Scientist: The target is an Fe2OG dioxygenase domain-containing protein from Triparma, possibly just one domain of it: MSALAARMIDEDAVLIAKGVVRHQVFDPSEYSKGAASSNPASPGPITSFLPSLGLLSIKEVSPFNQSLEDNEYAYYKNLLEDKDTPEMKKFITQVLSSCTPLLLEHFVNSIDEIKLDDVFCISYNSSQHDSRCAKHQDPSDITVNICLERTEDLGGSQIMFHGTKQLKSSTSSSTPSTPSTPSTPTEEEVFLVDTRLGCCTIHYGAHPHETSVLTSGERTNIVLTFVYADQNKSGADRTCYAY

The starting design is a 94-residue minibinder: MSEMTPERADRIIAALDELIELLKEGKYPNSNLVIGRFKEIKEMLKERKENPDDVSKVAKLLSSANMRSKINFVRSLPDLPKERVEELVAILEG

Modelled complex:
Amino acid sequence: MSALAARMIDEDAVLIAKGVVRHQVFDPSEYSKGAASSNPASPGPITSFLPSLGLLSIKEVSPFNQSLEDNEYAYYKNLLEDKDTPEMKKFITQVLSSCTPLLLEHFVNSIDEIKLDDVFCISYNSSQHDSRCAKHQDPSDITVNICLERTEDLGGSQIMFHGTKQLKSSTSSSTPSTPSTPSTPTEEEVFLVDTRLGCCTIHYGAHPHETSVLTSGERTNIVLTFVYADQNKSGADRTCYAY
Amino acid sequence: MSEMTPERADRIIAALDELIELLKEGKYPNSNLVIGRFKEIKEMLKERKENPDDVSKVAKLLSSANMRSKINFVRSLPDLPKERVEELVAILEG
């Protein structure tokens, strides 16, 4: 059986039509400005917003992860306890301020419809035994996933989305959908989204996705998940395997 | 949700241990992510159960959408002993 072909989609309008909003939250030059003055420990190919945001502590080894075999899994640290620290609060405020127009355009009618449910950090590097996340849905109604650190030589570790999820902004068509045809072969639509430094993806938690194996380099993301305030509308407790 | 006493935390720790072992034996796809979360909660409880303020934060994690999703994953597995799983889940949920 041949592997499914997946292609990178680089055009934001095409991504929106498929259910993914990509958004540059932080100006890439902010790292260059900060890093040029400050980080002797970051030689060569790593670019990061963590120092300039005051978030280096999110990568401190957690005692909860020390029980895993060396580099067996992606590094994971829950940050929900940290959300009220000055640096994390500032970070979350910056992300929400930047993303609110897109959340209103594509996902909700009012920001009061959602509440922040979880915040966590995840890191991958090429020495990990398991440097991928298998296909899943998130335990969220809406997910914001932001790359804050990556090496220039990052290989693999793209986000692969399965199928299309229709966003709010795409539901106003008065044209009847084309009837599904029984003769059409079952075809799984898959596409890749590159996660660029300082850039986020926004998508419904129900949108199935995975990450490919990381073959070189490393990356660190912070993920914010949101649930609908009206619990009767929320699907965030669906069976899923988010990290 | 009941108050998180050290005795309740100990029961939850034991339930998480048993769920972890059931998941390891089955070798289900993506179970490592669920096992990892259960281990994380277990270790937080062990460390914090004697401090009421610290342990109450772990109780909030136990009631999160993320945790309910992991519990629903366990409930969905066809080969696990369903009556025992429900007993263990009831311990987690209080």

How does it sit on the target?

Colleague: The predictions can't place it reliably. All structures and binding effects here are computed and have yet to be tested experimentally.

Scientist: Are Asn32 to Glu and Glu43 to Asn, in the binder's second helix, likely to reinforce the interaction?

Colleague: No, they're predicted to undermine it. The edits move a negative charge along the helix, but neither version settles on the target, so contacts can't explain why. The start remains the working design.

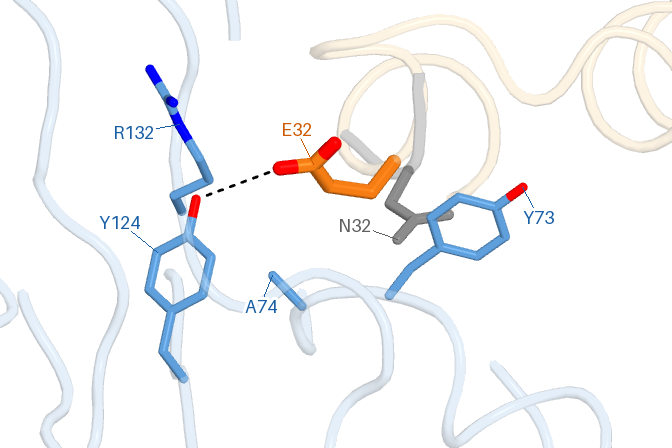
Asn32 to Glu near target Tyr73 and Arg132, with the old binder overlaid on the new pose; old side chains are gray, new ones orange and target residues blue. These views use one predicted model apiece and draw its polar contacts as dashes; only those that persist from model to model count as bonds in the text.

Scientist: Is a mutant with Asp17 to Glu, Gly36 to Ala, Lys60 to Glu and Ser64 to Ile a stronger binder?

Colleague: Yes, it's predicted to be stronger, and becomes the working design. It now has a defined pose, with binder Ile64, in a loop, against target Leu80, Asp117 and Asp118. The other edited residues make no consistent contact. A larger, greasier side chain plausibly suits that leucine, though no edit is tested alone.

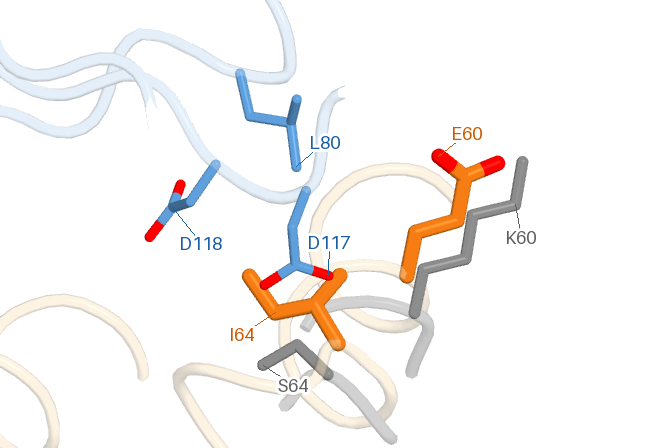
Ser64 to Ile and Lys60 to Glu, with target Leu80, Asp117 and Asp118.

Scientist: How does a mutant with Asn30 to Ser, Leu33 to Tyr, Ala65 to Ile and Arg68 to Trp fare?

Colleague: Far worse in the predictions, with no reliable pose. In the working design, binder Asn30 and Leu33 lie against target Tyr241, Ala65 hydrogen-bonds through its backbone to target Asp117, and Arg68 pairs with target Asp237. Any of these could be disturbed.

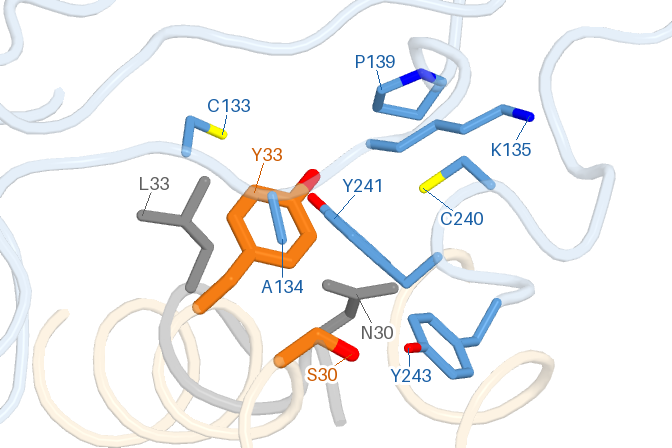
Asn30 to Ser and Leu33 to Tyr, overlaid on the earlier pose near target Tyr241 and Tyr243.

Scientist: Would Glu40 to Asp with Lys57 to Ala bind better or worse?

Colleague: Much worse, by prediction, and again the pose is lost. Binder Glu40 rests on target Phe64, while Lys57, in the third helix, grazes target Glu81. Both replacements are shorter, and alanine drops a positive charge near that acid, so lost reach or attraction may be responsible.

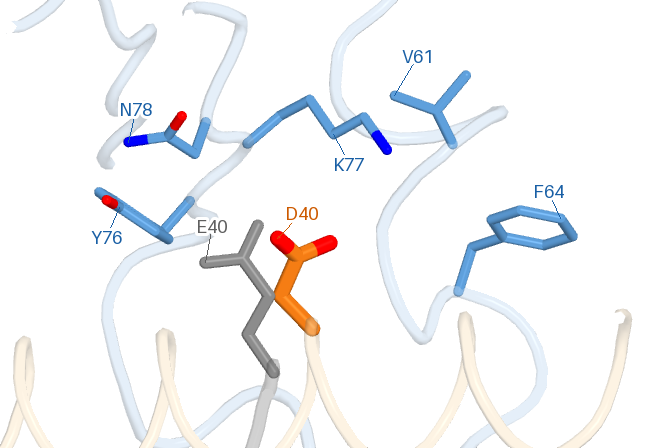
Glu40 to Asp, with target Phe64, Tyr76 and Asn78.

Scientist: Are Glu40 to His and Lys42 to Arg likely to reinforce the interaction?

Colleague: Yes, that's the prediction, and this becomes the working design. Binder His40 leaves target Phe64 for Tyr76 and Asn78, where a polar ring may fit well. Position 42 makes no lasting contact either way. The gain comes despite losing the binder's Arg68 salt bridge and its hydrogen bonds from Asn30 and Lys70 to target Tyr241.

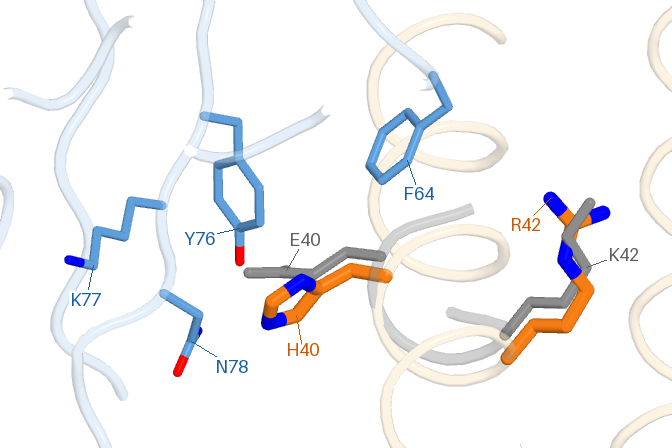
Glu40 to His and Lys42 to Arg, with target Phe64, Tyr76 and Asn78.

Scientist: Does Ala65 to Leu with Phe73 to Arg make a stronger binder?

Colleague: No, it's predicted to be far weaker, with no dependable placement. Both sit in the binder's fourth helix, Ala65 against target Ala236 and Phe73 against target Thr239 and Tyr241. Leucine may crowd the first site, while arginine puts a charge where an aromatic ring was packing.

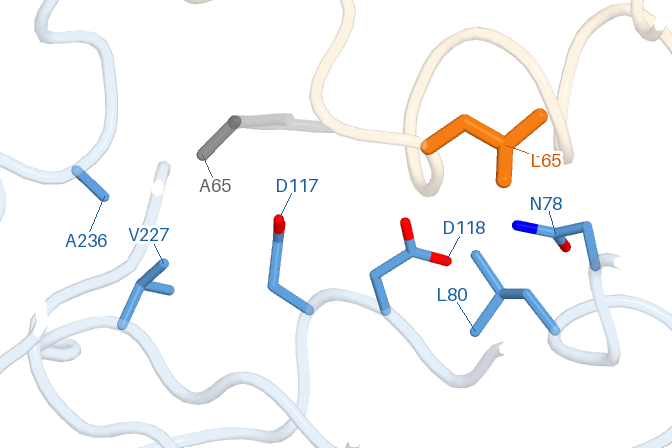
Ala65 to Leu, overlaid on the earlier pose near target Asp117, Val227 and Ala236.

Scientist: How does the mutant with Glu43 to Gln and Met44 to Leu compare?

Colleague: It's predicted to fare far better, and becomes the working design. Binder Met44 only brushed target Glu81, and neither new residue holds a contact. The pose shifts, however. Binder Leu33 gains packing on target Ala242, Ile64 on target Asp117, and Lys70 hydrogen-bonds to the backbone of target Cys240. Meanwhile binder Arg37 loses a salt bridge to target Asp118, and Asn32 and His40 give up some packing. The benefit looks indirect, perhaps from altered helix packing or less negative charge near an acidic surface.

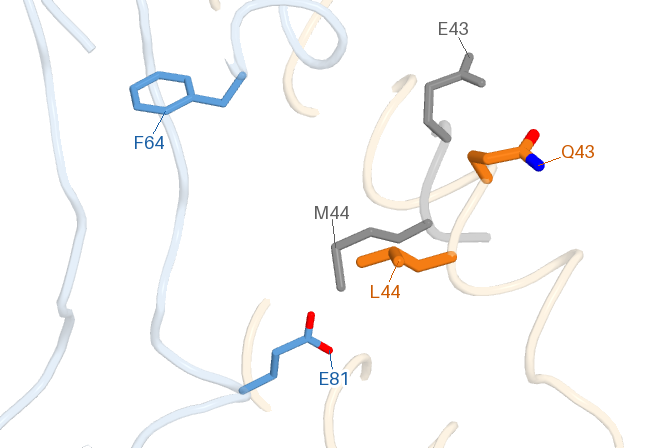
Met44 to Leu and Glu43 to Gln, with target Phe64 and Glu81.

Scientist: Would Gly26 to Ala with Lys39 to Arg bind better or worse?

Colleague: The expectation is far worse. Binder Lys39 forms a salt bridge with target Glu69, whereas arginine just skims target Tyr73, so keeping the charge doesn't preserve the pairing. Position 26 stays off the interface. The pose shifts, costing the binder's new Leu33 and Ile64 contacts.

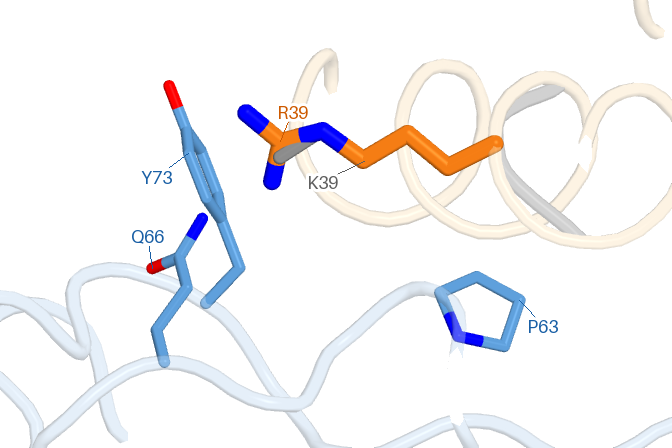
Lys39 to Arg near target Gln66 and Tyr73, with the old binder overlaid on the new pose.

Scientist: Are Asn66 to Tyr and Lys70 to Asn likely to strengthen the interaction?

Colleague: No, they're predicted to undermine it badly. Binder Tyr66 keeps asparagine's contact with target Pro139 and adds Phe120 and Thr225. But binder Asn70, perhaps too short, loses lysine's hydrogen bonds to the backbone of target Cys240 and Tyr243. The pose shifts, and the extra packing doesn't appear to compensate.

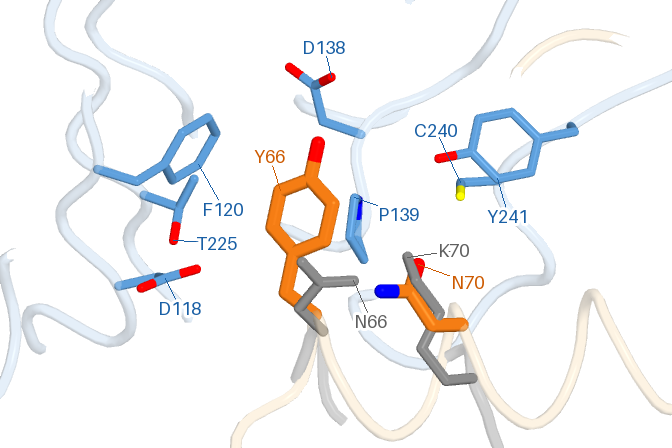
Asn66 to Tyr and Lys70 to Asn, with target Phe120, Pro139 and Cys240.

Scientist: Is the mutant with Arg37 to Glu and Lys39 to Ala a stronger binder?

Colleague: No, the models make it much weaker. Binder Glu37 packs against and hydrogen-bonds to target Tyr76, as arginine does, but Ala39 cannot pair with target Glu69, and the pose moves. Losing two positive charges and adding a negative one probably suits this acidic region poorly.

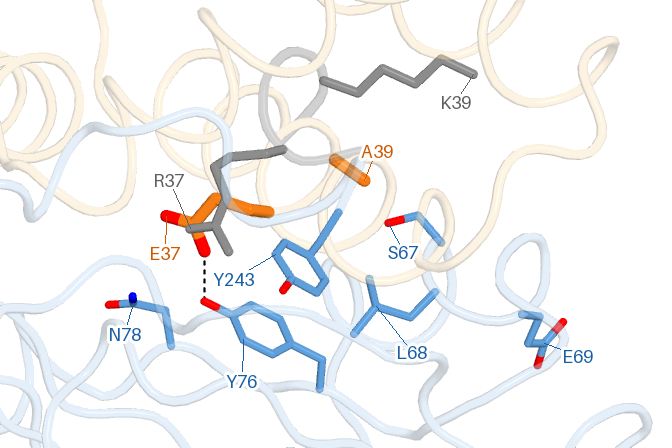
Arg37 to Glu and Lys39 to Ala, with target Glu69 and Tyr76.

Scientist: How do Arg68 to Glu and Lys70 to Arg fare?

Colleague: Far worse, as modelled, and in a different pose. Binder position 68 makes only glancing contact before and after, though glutamate could be repelled by target Asp237. Binder Arg70 lies against target Tyr241 without lysine's backbone hydrogen bonds, suggesting that its broad tip is a poor substitute.

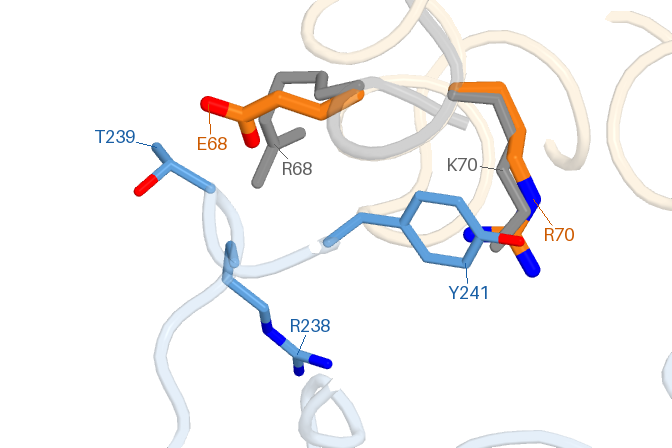
Lys70 to Arg and Arg68 to Glu near target Arg238, Thr239 and Tyr241, with the old binder overlaid on the new pose.

Scientist: Would Ala65 to Trp with Asn66 to Trp bind better or worse?

Colleague: Much worse, the predictions say, with no settled pose. The original binder residues sit close against target Asp117, Ala236 and Pro139, where there is probably too little room for two large rings.

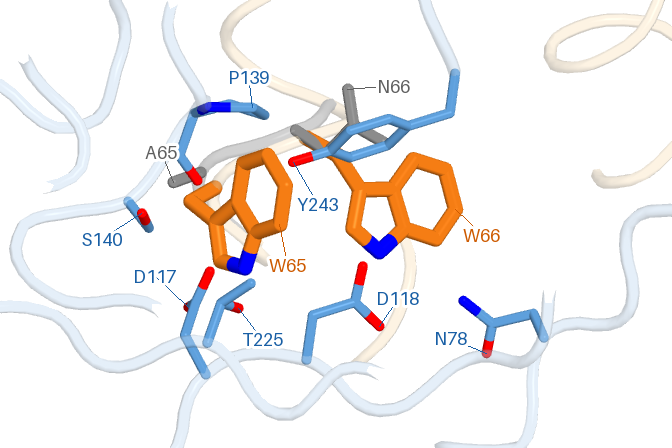
Ala65 to Trp and Asn66 to Trp, overlaid on the earlier pose near target Asp117 and Pro139.

Scientist: Are Ile64 to Pro and Asn66 to Phe likely to reinforce the interaction?

Colleague: No, a large loss is predicted. Binder Pro64 gives up isoleucine's packing and may constrain the loop. In a different pose, binder Phe66 leaves target Pro139 for Leu80, Lys83 and Asp117, roughly the patch isoleucine covered.

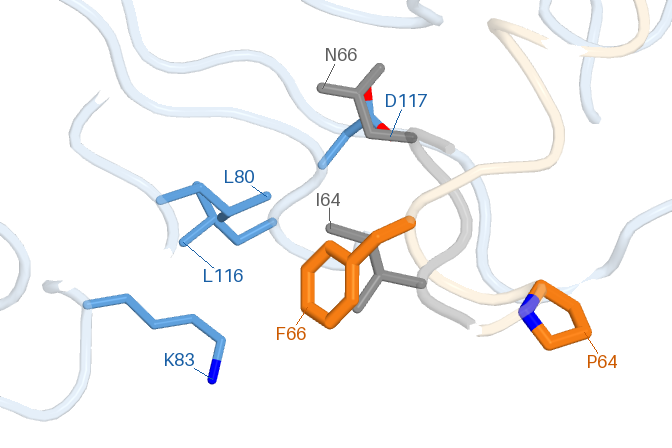
Asn66 to Phe and Ile64 to Pro near target Leu80, Lys83 and Asp117, with the old binder overlaid on the new pose.

Scientist: Does Leu61 to Tyr with Ala65 to Ile bind more strongly?

Colleague: No, it's expected to bind far more weakly, and can't be placed reliably. Binder Leu61 makes a hydrophobic contact with target Leu80 that tyrosine may overfill. Isoleucine at binder position 65 may again prevent the backbone from approaching target Asp117.

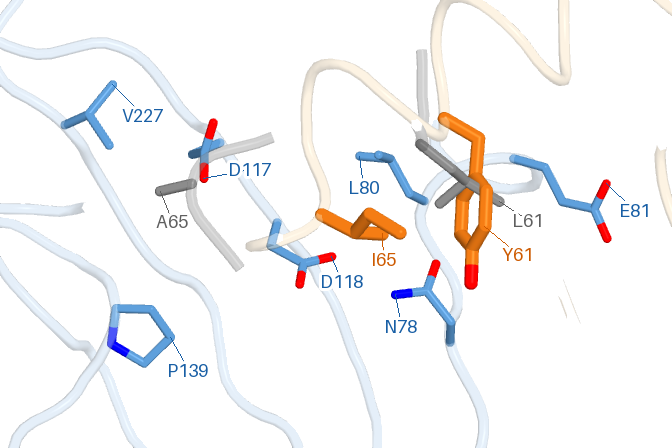
Ala65 to Ile and Leu61 to Tyr, overlaid on the earlier pose near target Leu80 and Asp117.

Scientist: How does the mutant with Arg68 to Asn and Asn72 to Arg fare?

Colleague: Far worse in the models, with no clear pose. Binder Asn72 hydrogen-bonds to target Asp237, which Arg68 only grazes. Moving arginine along the helix could in principle pair it with that acid, but the shorter asparagine may match the spacing better.

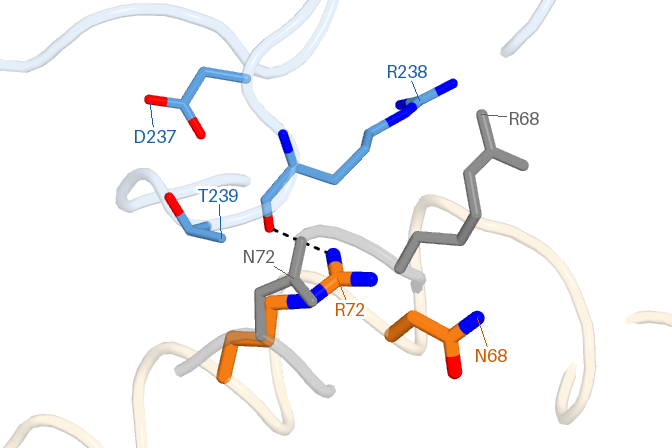
Asn72 to Arg and Arg68 to Asn, with target Asp237, Arg238 and Thr239.

Scientist: Would Ile64 to Ala with Asn66 to Tyr bind better or worse?

Colleague: Far worse, by prediction. Binder Tyr66 touches target Asp118 and Pro139, but Ala64, presumably too small, loses isoleucine's packing. The pose shifts, breaking a salt bridge that binder Glu60 makes with target Lys83 in the working design.

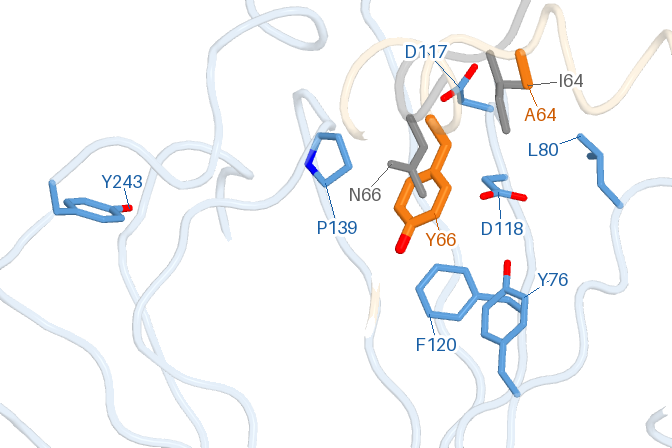
Asn66 to Tyr and Ile64 to Ala, with target Leu80, Asp118 and Pro139.

Scientist: Are Ala36 to Arg, Leu61 to Met, Ala65 to Tyr and Arg68 to Tyr likely to reinforce the interaction?

Colleague: No, they're predicted to weaken it severely, leaving no reliable pose. Binder Ala36 only brushes target Ser67, and Leu61 sits on target Leu80. Blame can't be apportioned, but every mutant that enlarges binder Ala65 has lost its pose.

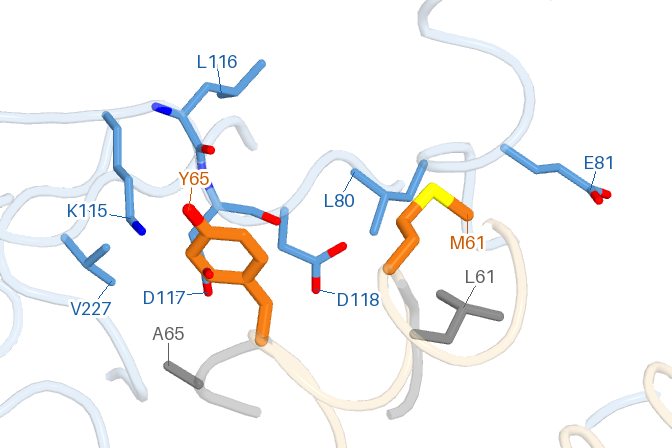
Ala65 to Tyr and Leu61 to Met, overlaid on the earlier pose near target Leu80 and Asp117.

Scientist: Is the mutant with Asn30 to Asp and Arg37 to Lys a stronger binder?

Colleague: No, it's predicted to be far weaker. Binder Asp30 leaves target Tyr241 and forms a salt bridge with target Arg132 in a different pose. Binder Lys37 still rests on target Tyr76 but lacks arginine's hydrogen bond. The new charge pair may be drawing the binder out of position.

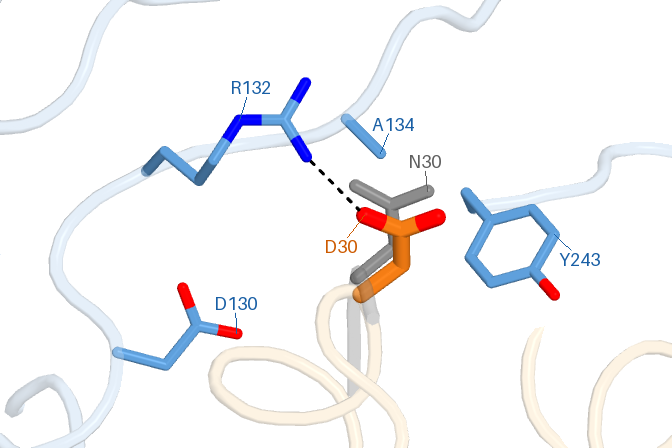
Asn30 to Asp near target Arg132 and Ala134, with the old binder overlaid on the new pose.

Scientist: Which design comes out best overall?

Colleague: The one carrying Asp17 to Glu, Gly36 to Ala, Glu40 to His, Lys42 to Arg, Glu43 to Gln, Met44 to Leu, Lys60 to Glu and Ser64 to Ile. It has a well-defined modelled interface and is predicted to bind far better than the start.

Its sequence is: MSEMTPERADRIIAALEELIELLKEGKYPNSNLVIARFKHIRQLLKERKENPDDVSKVAELLSIANMRSKINFVRSLPDLPKERVEELVAILEG

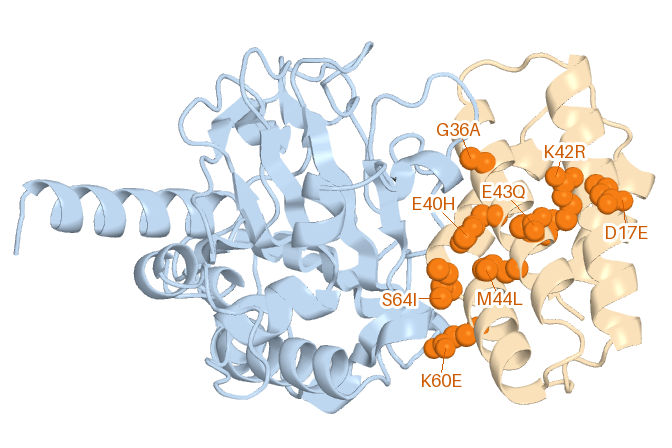
The final complex, with the target pale blue, the binder pale orange and side chains that differ from the start as orange spheres.

Scientist: So what does this target want from a binder?

Colleague: The predictions favor aliphatic side chains at binder positions 61 and 64 against target Leu80, with a small alanine at 65 whose backbone can reach target Asp117. Along the target's terminal loop, they favor binder Asn30, Leu33 and Phe73 for packing, and Ser69, Lys70 and Asn72 for hydrogen bonds. Binder Arg37 holds target Tyr76, while binder Lys39, Arg48 and Glu60 complement target Glu69, Glu81 and Lys83, respectively. Binder Gln43 and Leu44 are favored as a pair, despite making no steady contact.

Since the edits come in groups, individual roles are inferences. Still, the predictions argue against bulk at binder position 65, aromatic rings at 66, replacing Ile64 with alanine or proline, and treating lysine and arginine as interchangeable at 37, 39 and 70.